Interviewer: The target is an archaeal Holliday junction resolvase.

Target sequence: MVTNYERGRAFEYRVKQYLEKQGYFVVRSAGSHFPDLIAIKHGKVLAVEVKRYKPSQSVIQEVEEKAQELLRYGITPCLAYLDGDGKIRLVIL

Starting nanobody, numbered sequentially along the chain: QVQLQESGGGLVQAGGSLRLSCTYSGQIFGPYAMGWFRQAPGKERETVATILWLSGSTQYADAVKGRFTISRDNAKDTVYLEMNSLKPEDTAVYYCASLGFGGRSGKFDNWGQGTQVTVSS

Designer: All structures and changes in binding here are computed, and none is confirmed by measurement.

Interviewer: Which way do W53R and L54V, together in the binder's CDR2, shift affinity?

Designer: Downward; predicted affinity drops sharply. In the reference, our running best design, Trp53 rests on target Val91, and Leu54 on target Ile60, Tyr81 and Val91. The mutant has no reliable pose. A charge and a shorter side chain may both suit this greasy patch poorly, but their effects can't be separated.

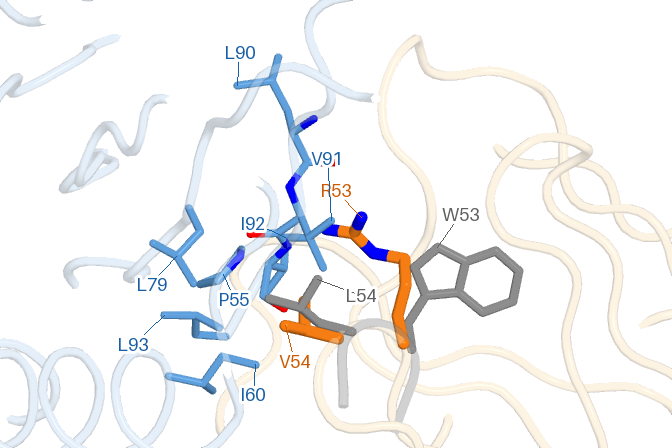
W53R and L54V overlaid on the reference pose near target Ile60, Leu79 and Val91, with old side chains gray, new ones orange and target residues blue. These views use one predicted model apiece and draw its polar contacts as dashes; the discussion ignores those that don't recur across predictions.

Interviewer: Would you rate G100M, in CDR3, positive, negative or null?

Designer: Strongly negative, by prediction. Like the glycine, methionine only grazes target Ile92. Meanwhile, binder Phe29 loses target Leu19, and binder Phe101 loses target Leu46. The added bulk seems to unsettle nearby packing and offer nothing in return.

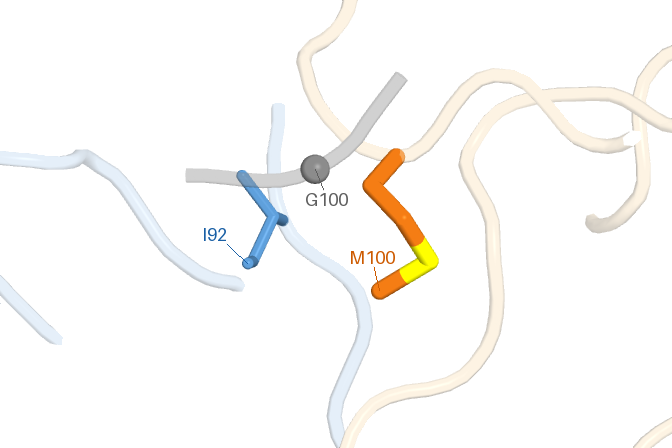
G100M beside target Ile92.

Interviewer: True or false: I28R with F29P, in CDR1, weakens the binder.

Designer: True, it is predicted to be much weaker. Ile28 normally lies against target Gln22 and Leu90, while Phe29 fills a hydrophobic pocket of target Leu19, Tyr24, Leu46, Cys78, Leu90 and Ile92. No convincing pose remains. The pair adds charge, removes a ring and constrains the backbone, any of which could hurt.

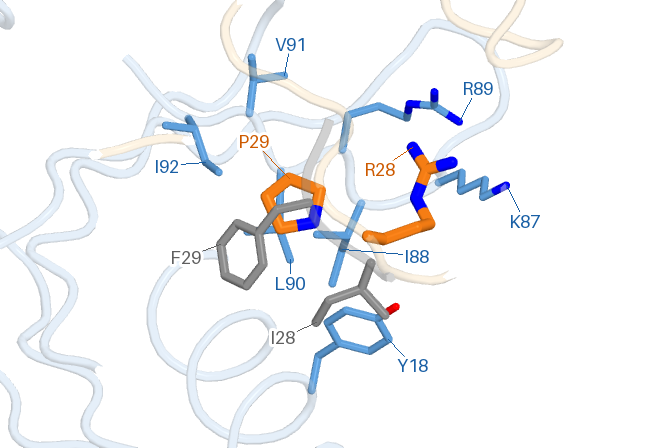
I28R and F29P overlaid on the reference pose near target Tyr18, Leu90 and Ile92.

Interviewer: Could you check whether I28F with S55G gives the target a stronger partner?

Designer: No, about an equivalent one in the prediction, so the reference stays. Phe28 keeps target Gln22 and Leu90 and also reaches Tyr18 and Leu19. In CDR2, Ser55 only brushes target Gln57, and glycine brushes that residue and Ile60. The wider contact brings no net gain, though the replacements could offset each other.

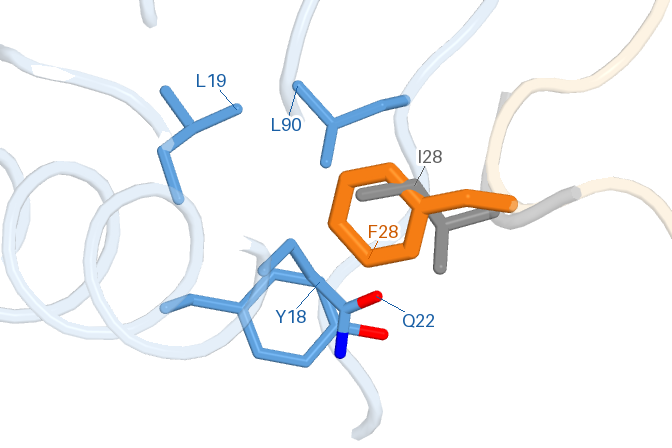
I28F among target Tyr18, Leu19, Gln22 and Leu90.

Interviewer: How do P31M and L54F change binding?

Designer: They erode predicted binding severely, and the pose shifts. Pro31, in CDR1, skims target Val91 and Ile92, whereas Met31 forms backbone hydrogen bonds with target Leu90 and Ile92. Phe54 keeps target Ile60 but trades Tyr81 and Val91 for Leu79 and Leu93. Binder Ile28 loses its packing, and Phe29 loses target Leu46. The new contacts apparently can't repay the old ones.

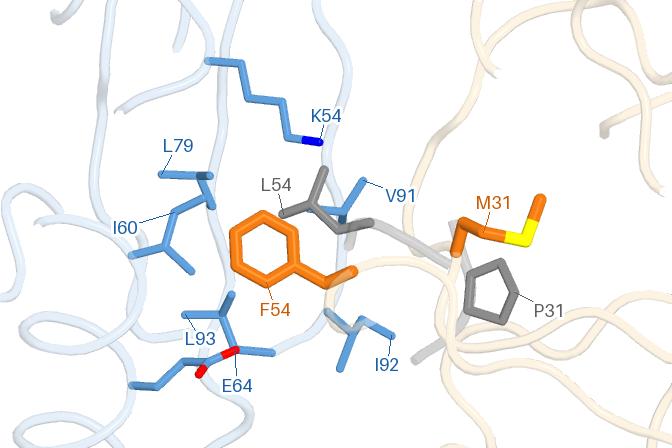
P31M and L54F near target Ile60, Leu79, Val91 and Ile92.

Interviewer: Where does affinity go with Y32F and L54Y?

Designer: Steeply down, the prediction says. Tyr32, in CDR1, sits against target Ile92 and Leu93, and Leu54 occupies the patch around target Ile60. The mutant can't be placed with confidence. Tyrosine may be too large for that patch, but the hydroxyl lost at binder position 32 could matter too.

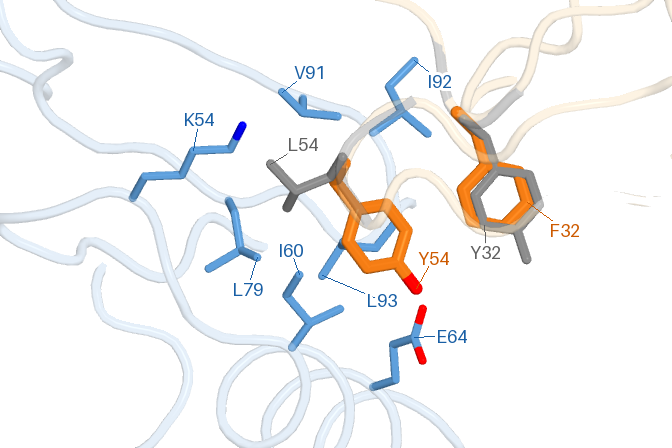
Y32F and L54Y overlaid on the reference pose near target Ile60, Ile92 and Leu93.

Interviewer: How do you rate G100L?

Designer: Very negative, most likely. Leucine does pack against target Ile92, which glycine hardly reaches. However, binder Phe29 loses target Leu19 and Tyr24, and binder Gly30 loses its backbone hydrogen bond to Ile92. As with methionine, a side chain here appears to dislodge CDR1.

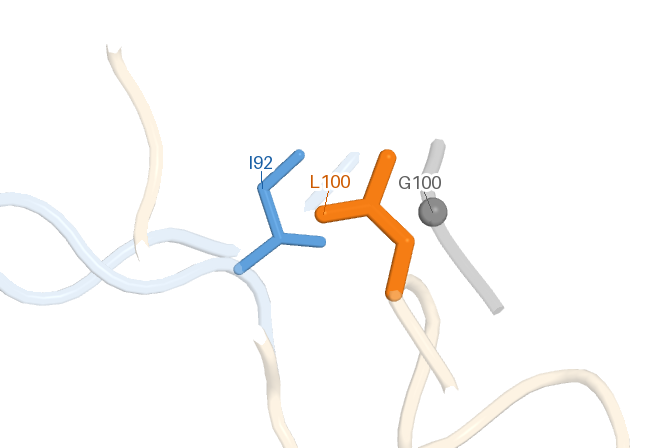
G100L beside target Ile92.

Interviewer: True or false: F29I makes a weaker binder.

Designer: False; predicted binding barely shifts, and the reference keeps Phe29. Isoleucine retains target Leu90 and Ile92 and adds Val91, but gives up Leu19, Tyr24, Leu46 and Cys78. Binder Ile28 also slips off Leu90. The contacts don't explain why this costs so little.

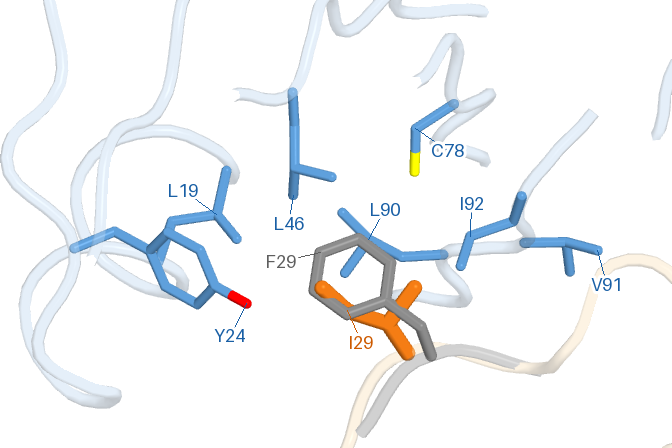
F29I with target Leu19, Tyr24, Leu46, Leu90 and Ile92.

Interviewer: Does Y32F alone make a stronger partner?

Designer: No, a far weaker one, as modelled. Tyr32 packs against target Ile92 and Leu93, yet phenylalanine yields no dependable pose. Only a hydroxyl is gone, and the contacts don't reveal its role. This replacement could account for the earlier result with L54Y by itself.

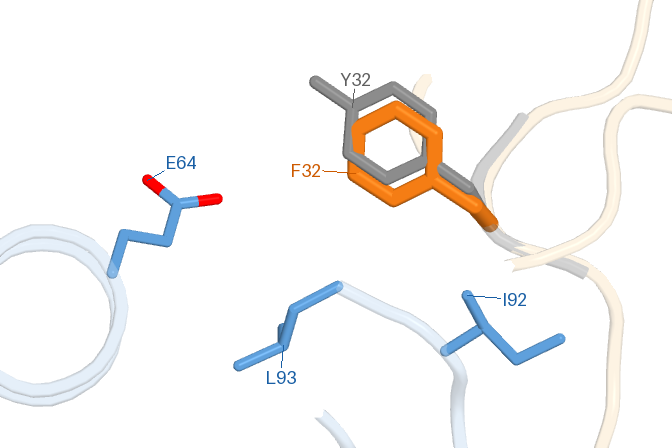
Y32F overlaid on the reference pose near target Glu64, Ile92 and Leu93.

Interviewer: Briefly, what does I28Y do to binding?

Designer: It erodes predicted binding. Tyrosine keeps isoleucine's contact with target Gln22 but loses Leu90. Since the mutant carrying Phe28 held level, the polar hydroxyl may be a more likely culprit than the ring.

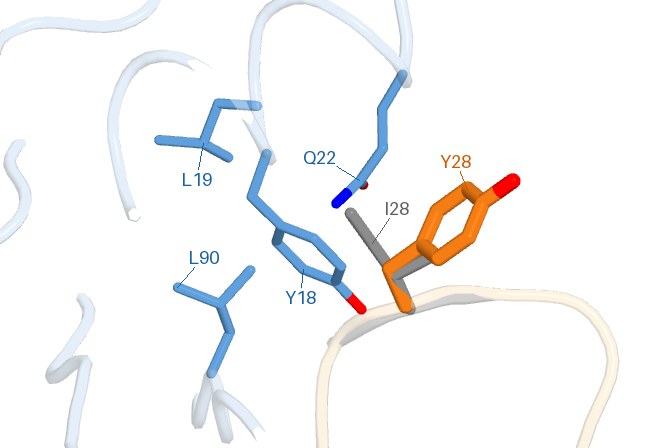
I28Y near target Tyr18, Leu19, Gln22 and Leu90.

Interviewer: Which direction does G103K, in CDR3, take affinity?

Designer: Upward; affinity likely rises, and this mutant becomes the reference. Glycine only skims target Ile92 and Leu93. Lysine packs against Leu93 and hydrogen-bonds to its backbone. It plausibly suits the end of the target chain because it combines a long hydrocarbon stem with a hydrogen-bond donor.

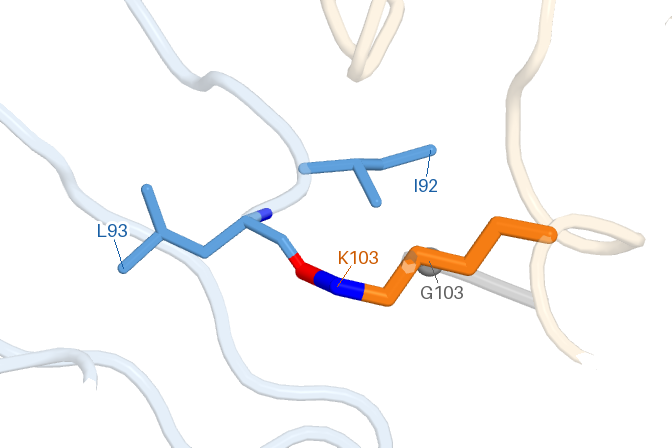
G103K beside target Ile92 and Leu93.

Interviewer: Positive, negative or null for I28V with G30P?

Designer: Heavily negative in the prediction. Ile28 contacts target Gln22 and Leu90, and Gly30 pairs its backbone with target Leu90 and Ile92. The mutant finds no settled pose. Proline has no amide hydrogen to donate, which could break that pairing, although the shorter valine may contribute.

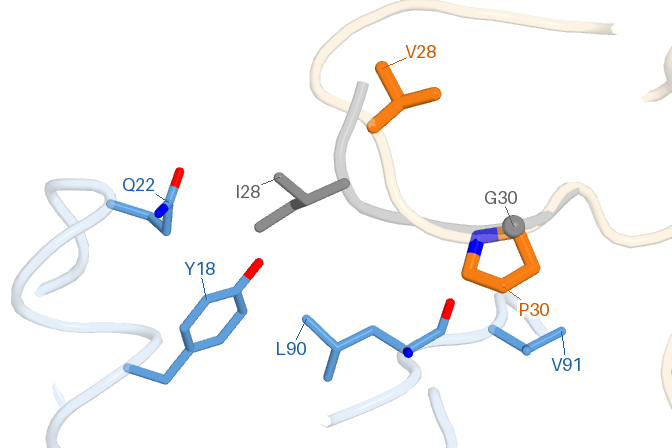
I28V and G30P overlaid on the reference pose near target Gln22, Leu90 and Val91.

Interviewer: True or false: I28T weakens binding.

Designer: True, it is expected to weaken. Threonine still touches target Gln22 and adds a hydrogen bond to it, while binder Arg104 gains contact with target Leu71. But isoleucine's packing on target Leu90 is gone. Together with the tyrosine result, that suggests position 28 prefers a nonpolar side chain.

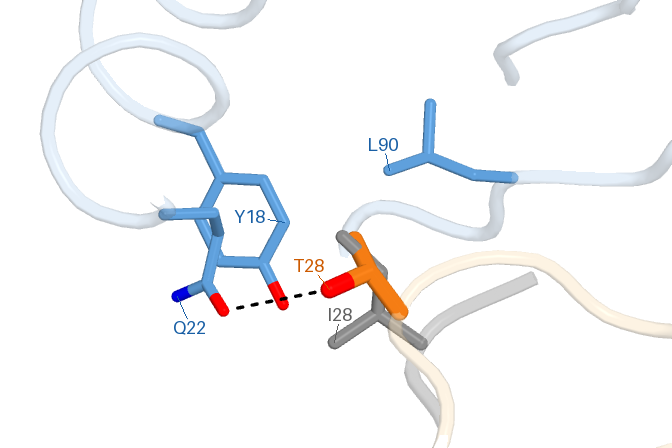
I28T near target Tyr18, Gln22 and Leu90.

Interviewer: Do G30K and K103P give the target a stronger partner?

Designer: No, a much weaker one is predicted. The reference has Gly30 bonded to the backbone of target Leu90 and Ile92, and Lys103 holding target Leu93. The mutant has no trustworthy pose. Proline can't make the lysine's side-chain hydrogen bond and may distort CDR3, but this pair alone can't assign blame.

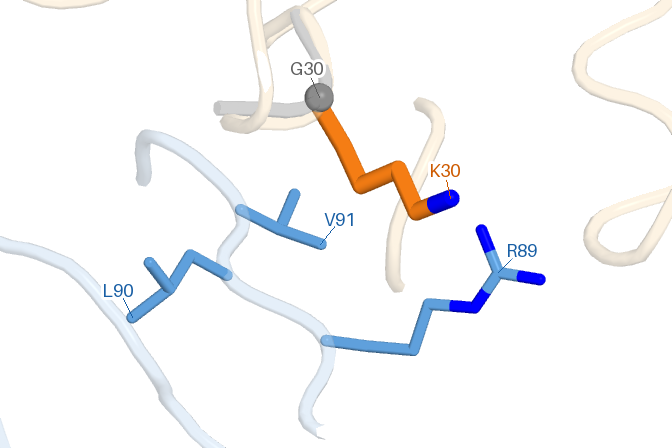
G30K overlaid on the reference pose near target Arg89, Leu90 and Val91.

Interviewer: How do G30P and P31H change binding?

Designer: They erode it badly, by prediction. Gly30 supplies the backbone pairing, and Pro31 lightly touches target Val91 and Ile92. Again the complex can't be modelled confidently. Both mutants carrying Pro30 behave this way, which points toward the proline, though each has another replacement.

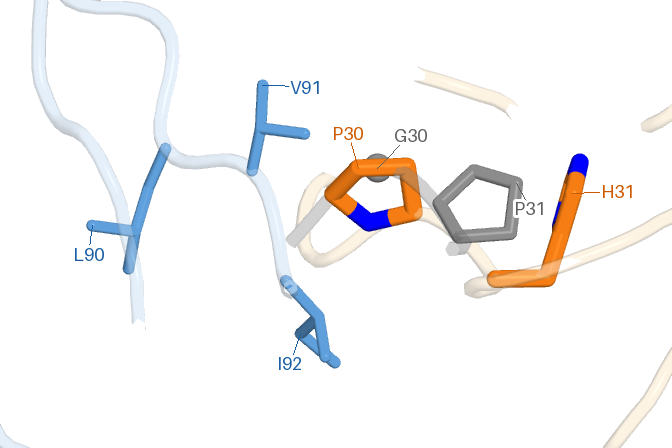
G30P and P31H near target Leu90, Val91 and Ile92.

Interviewer: Which way does affinity move with G30K and L52R?

Designer: Upward in the prediction, so both join Lys103 in the reference. Lys30 preserves glycine's backbone bonds to target Leu90 and Ile92 and adds packing on Val91. In CDR2, Leu52 has no steady target contact, whereas arginine forms a salt bridge with target Glu64. Either could drive the gain. Lys30 evidently fits, which casts suspicion on K103P in the earlier pair.

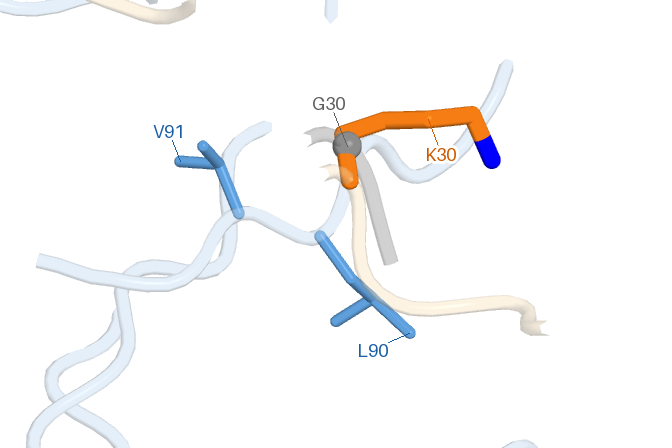
G30K beside target Leu90 and Val91.

Interviewer: What is your rating for Y32E with G100I?

Designer: Deeply negative, most likely. Tyr32 lies on target Ile92 and Leu93, Gly100 just reaches Ile92, and the mutant lacks a credible pose. Glutamate puts a charge beside nonpolar side chains, while isoleucine adds bulk where methionine and leucine fared poorly. Either might be enough.

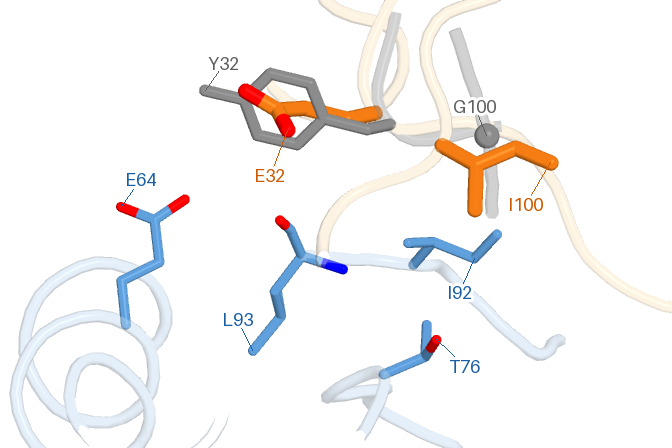
Y32E and G100I near target Glu64, Thr76, Ile92 and Leu93.

Interviewer: True or false: S55T makes the binder weaker.

Designer: False, it is predicted to bind more strongly and becomes the reference. In the preceding reference, Ser55 has a backbone hydrogen bond with target Gln57; threonine packs against that residue instead. Binder Leu54 gains a backbone hydrogen bond with target Lys54, and binder Phe29 reaches target Val48. The extra methyl may help seat the loop.

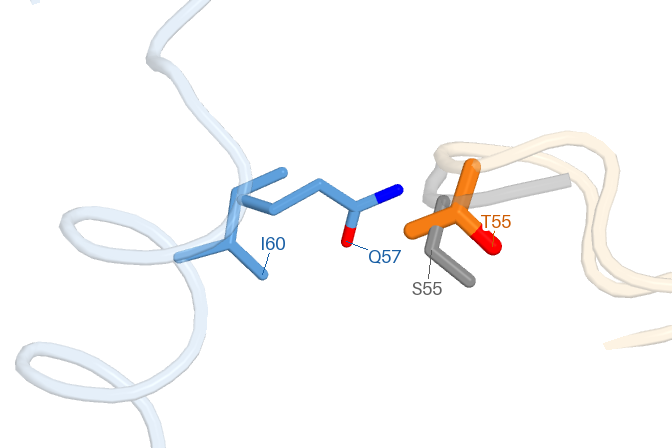
S55T near target Gln57 and Ile60.

Interviewer: Which design comes out best overall?

Designer: That one, carrying G30K, L52R, S55T and G103K. Its interface is modelled confidently, and its predicted binding is far better than the starting design's.

Final sequence: QVQLQESGGGLVQAGGSLRLSCTYSGQIFKPYAMGWFRQAPGKERETVATIRWLTGSTQYADAVKGRFTISRDNAKDTVYLEMNSLKPEDTAVYYCASLGFGKRSGKFDNWGQGTQVTVSS

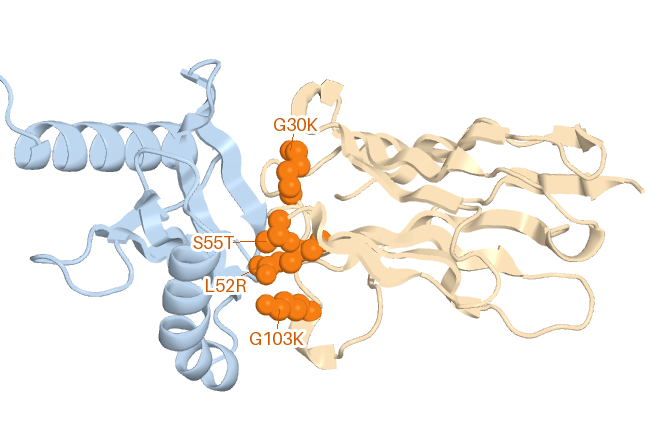
The final complex, with the target pale blue, the binder pale orange and side chains that differ from the start as orange spheres.

Interviewer: What does this target want from a binder?

Designer: The predictions favor a grip around the target's last residues, Leu90 to Leu93. Binder position 30 needs a backbone able to pair with that stretch, and lysine fits there. Positions 28 and 29 suit nonpolar side chains, isoleucine or phenylalanine, and position 32 wants tyrosine. Trp53 and Leu54 cover the patch around target Val91, though neither is varied alone. Phe101, never replaced, packs against target Lys44, Leu46, Thr76 and Ile92.

Around that core, the predictions favor Lys103 at target Leu93, Thr55 at target Gln57 and, in combination with Lys30, Arg52 at target Glu64. Binder Arg104, which starts out paired with Glu64, ends up against target Leu71.

They argue against bulk at binder position 100, polar groups at 28, removing the hydroxyl at 32 and, less certainly, proline at 29, 30 or 103. Above all, they disfavor new contacts that pull CDR1 out of place.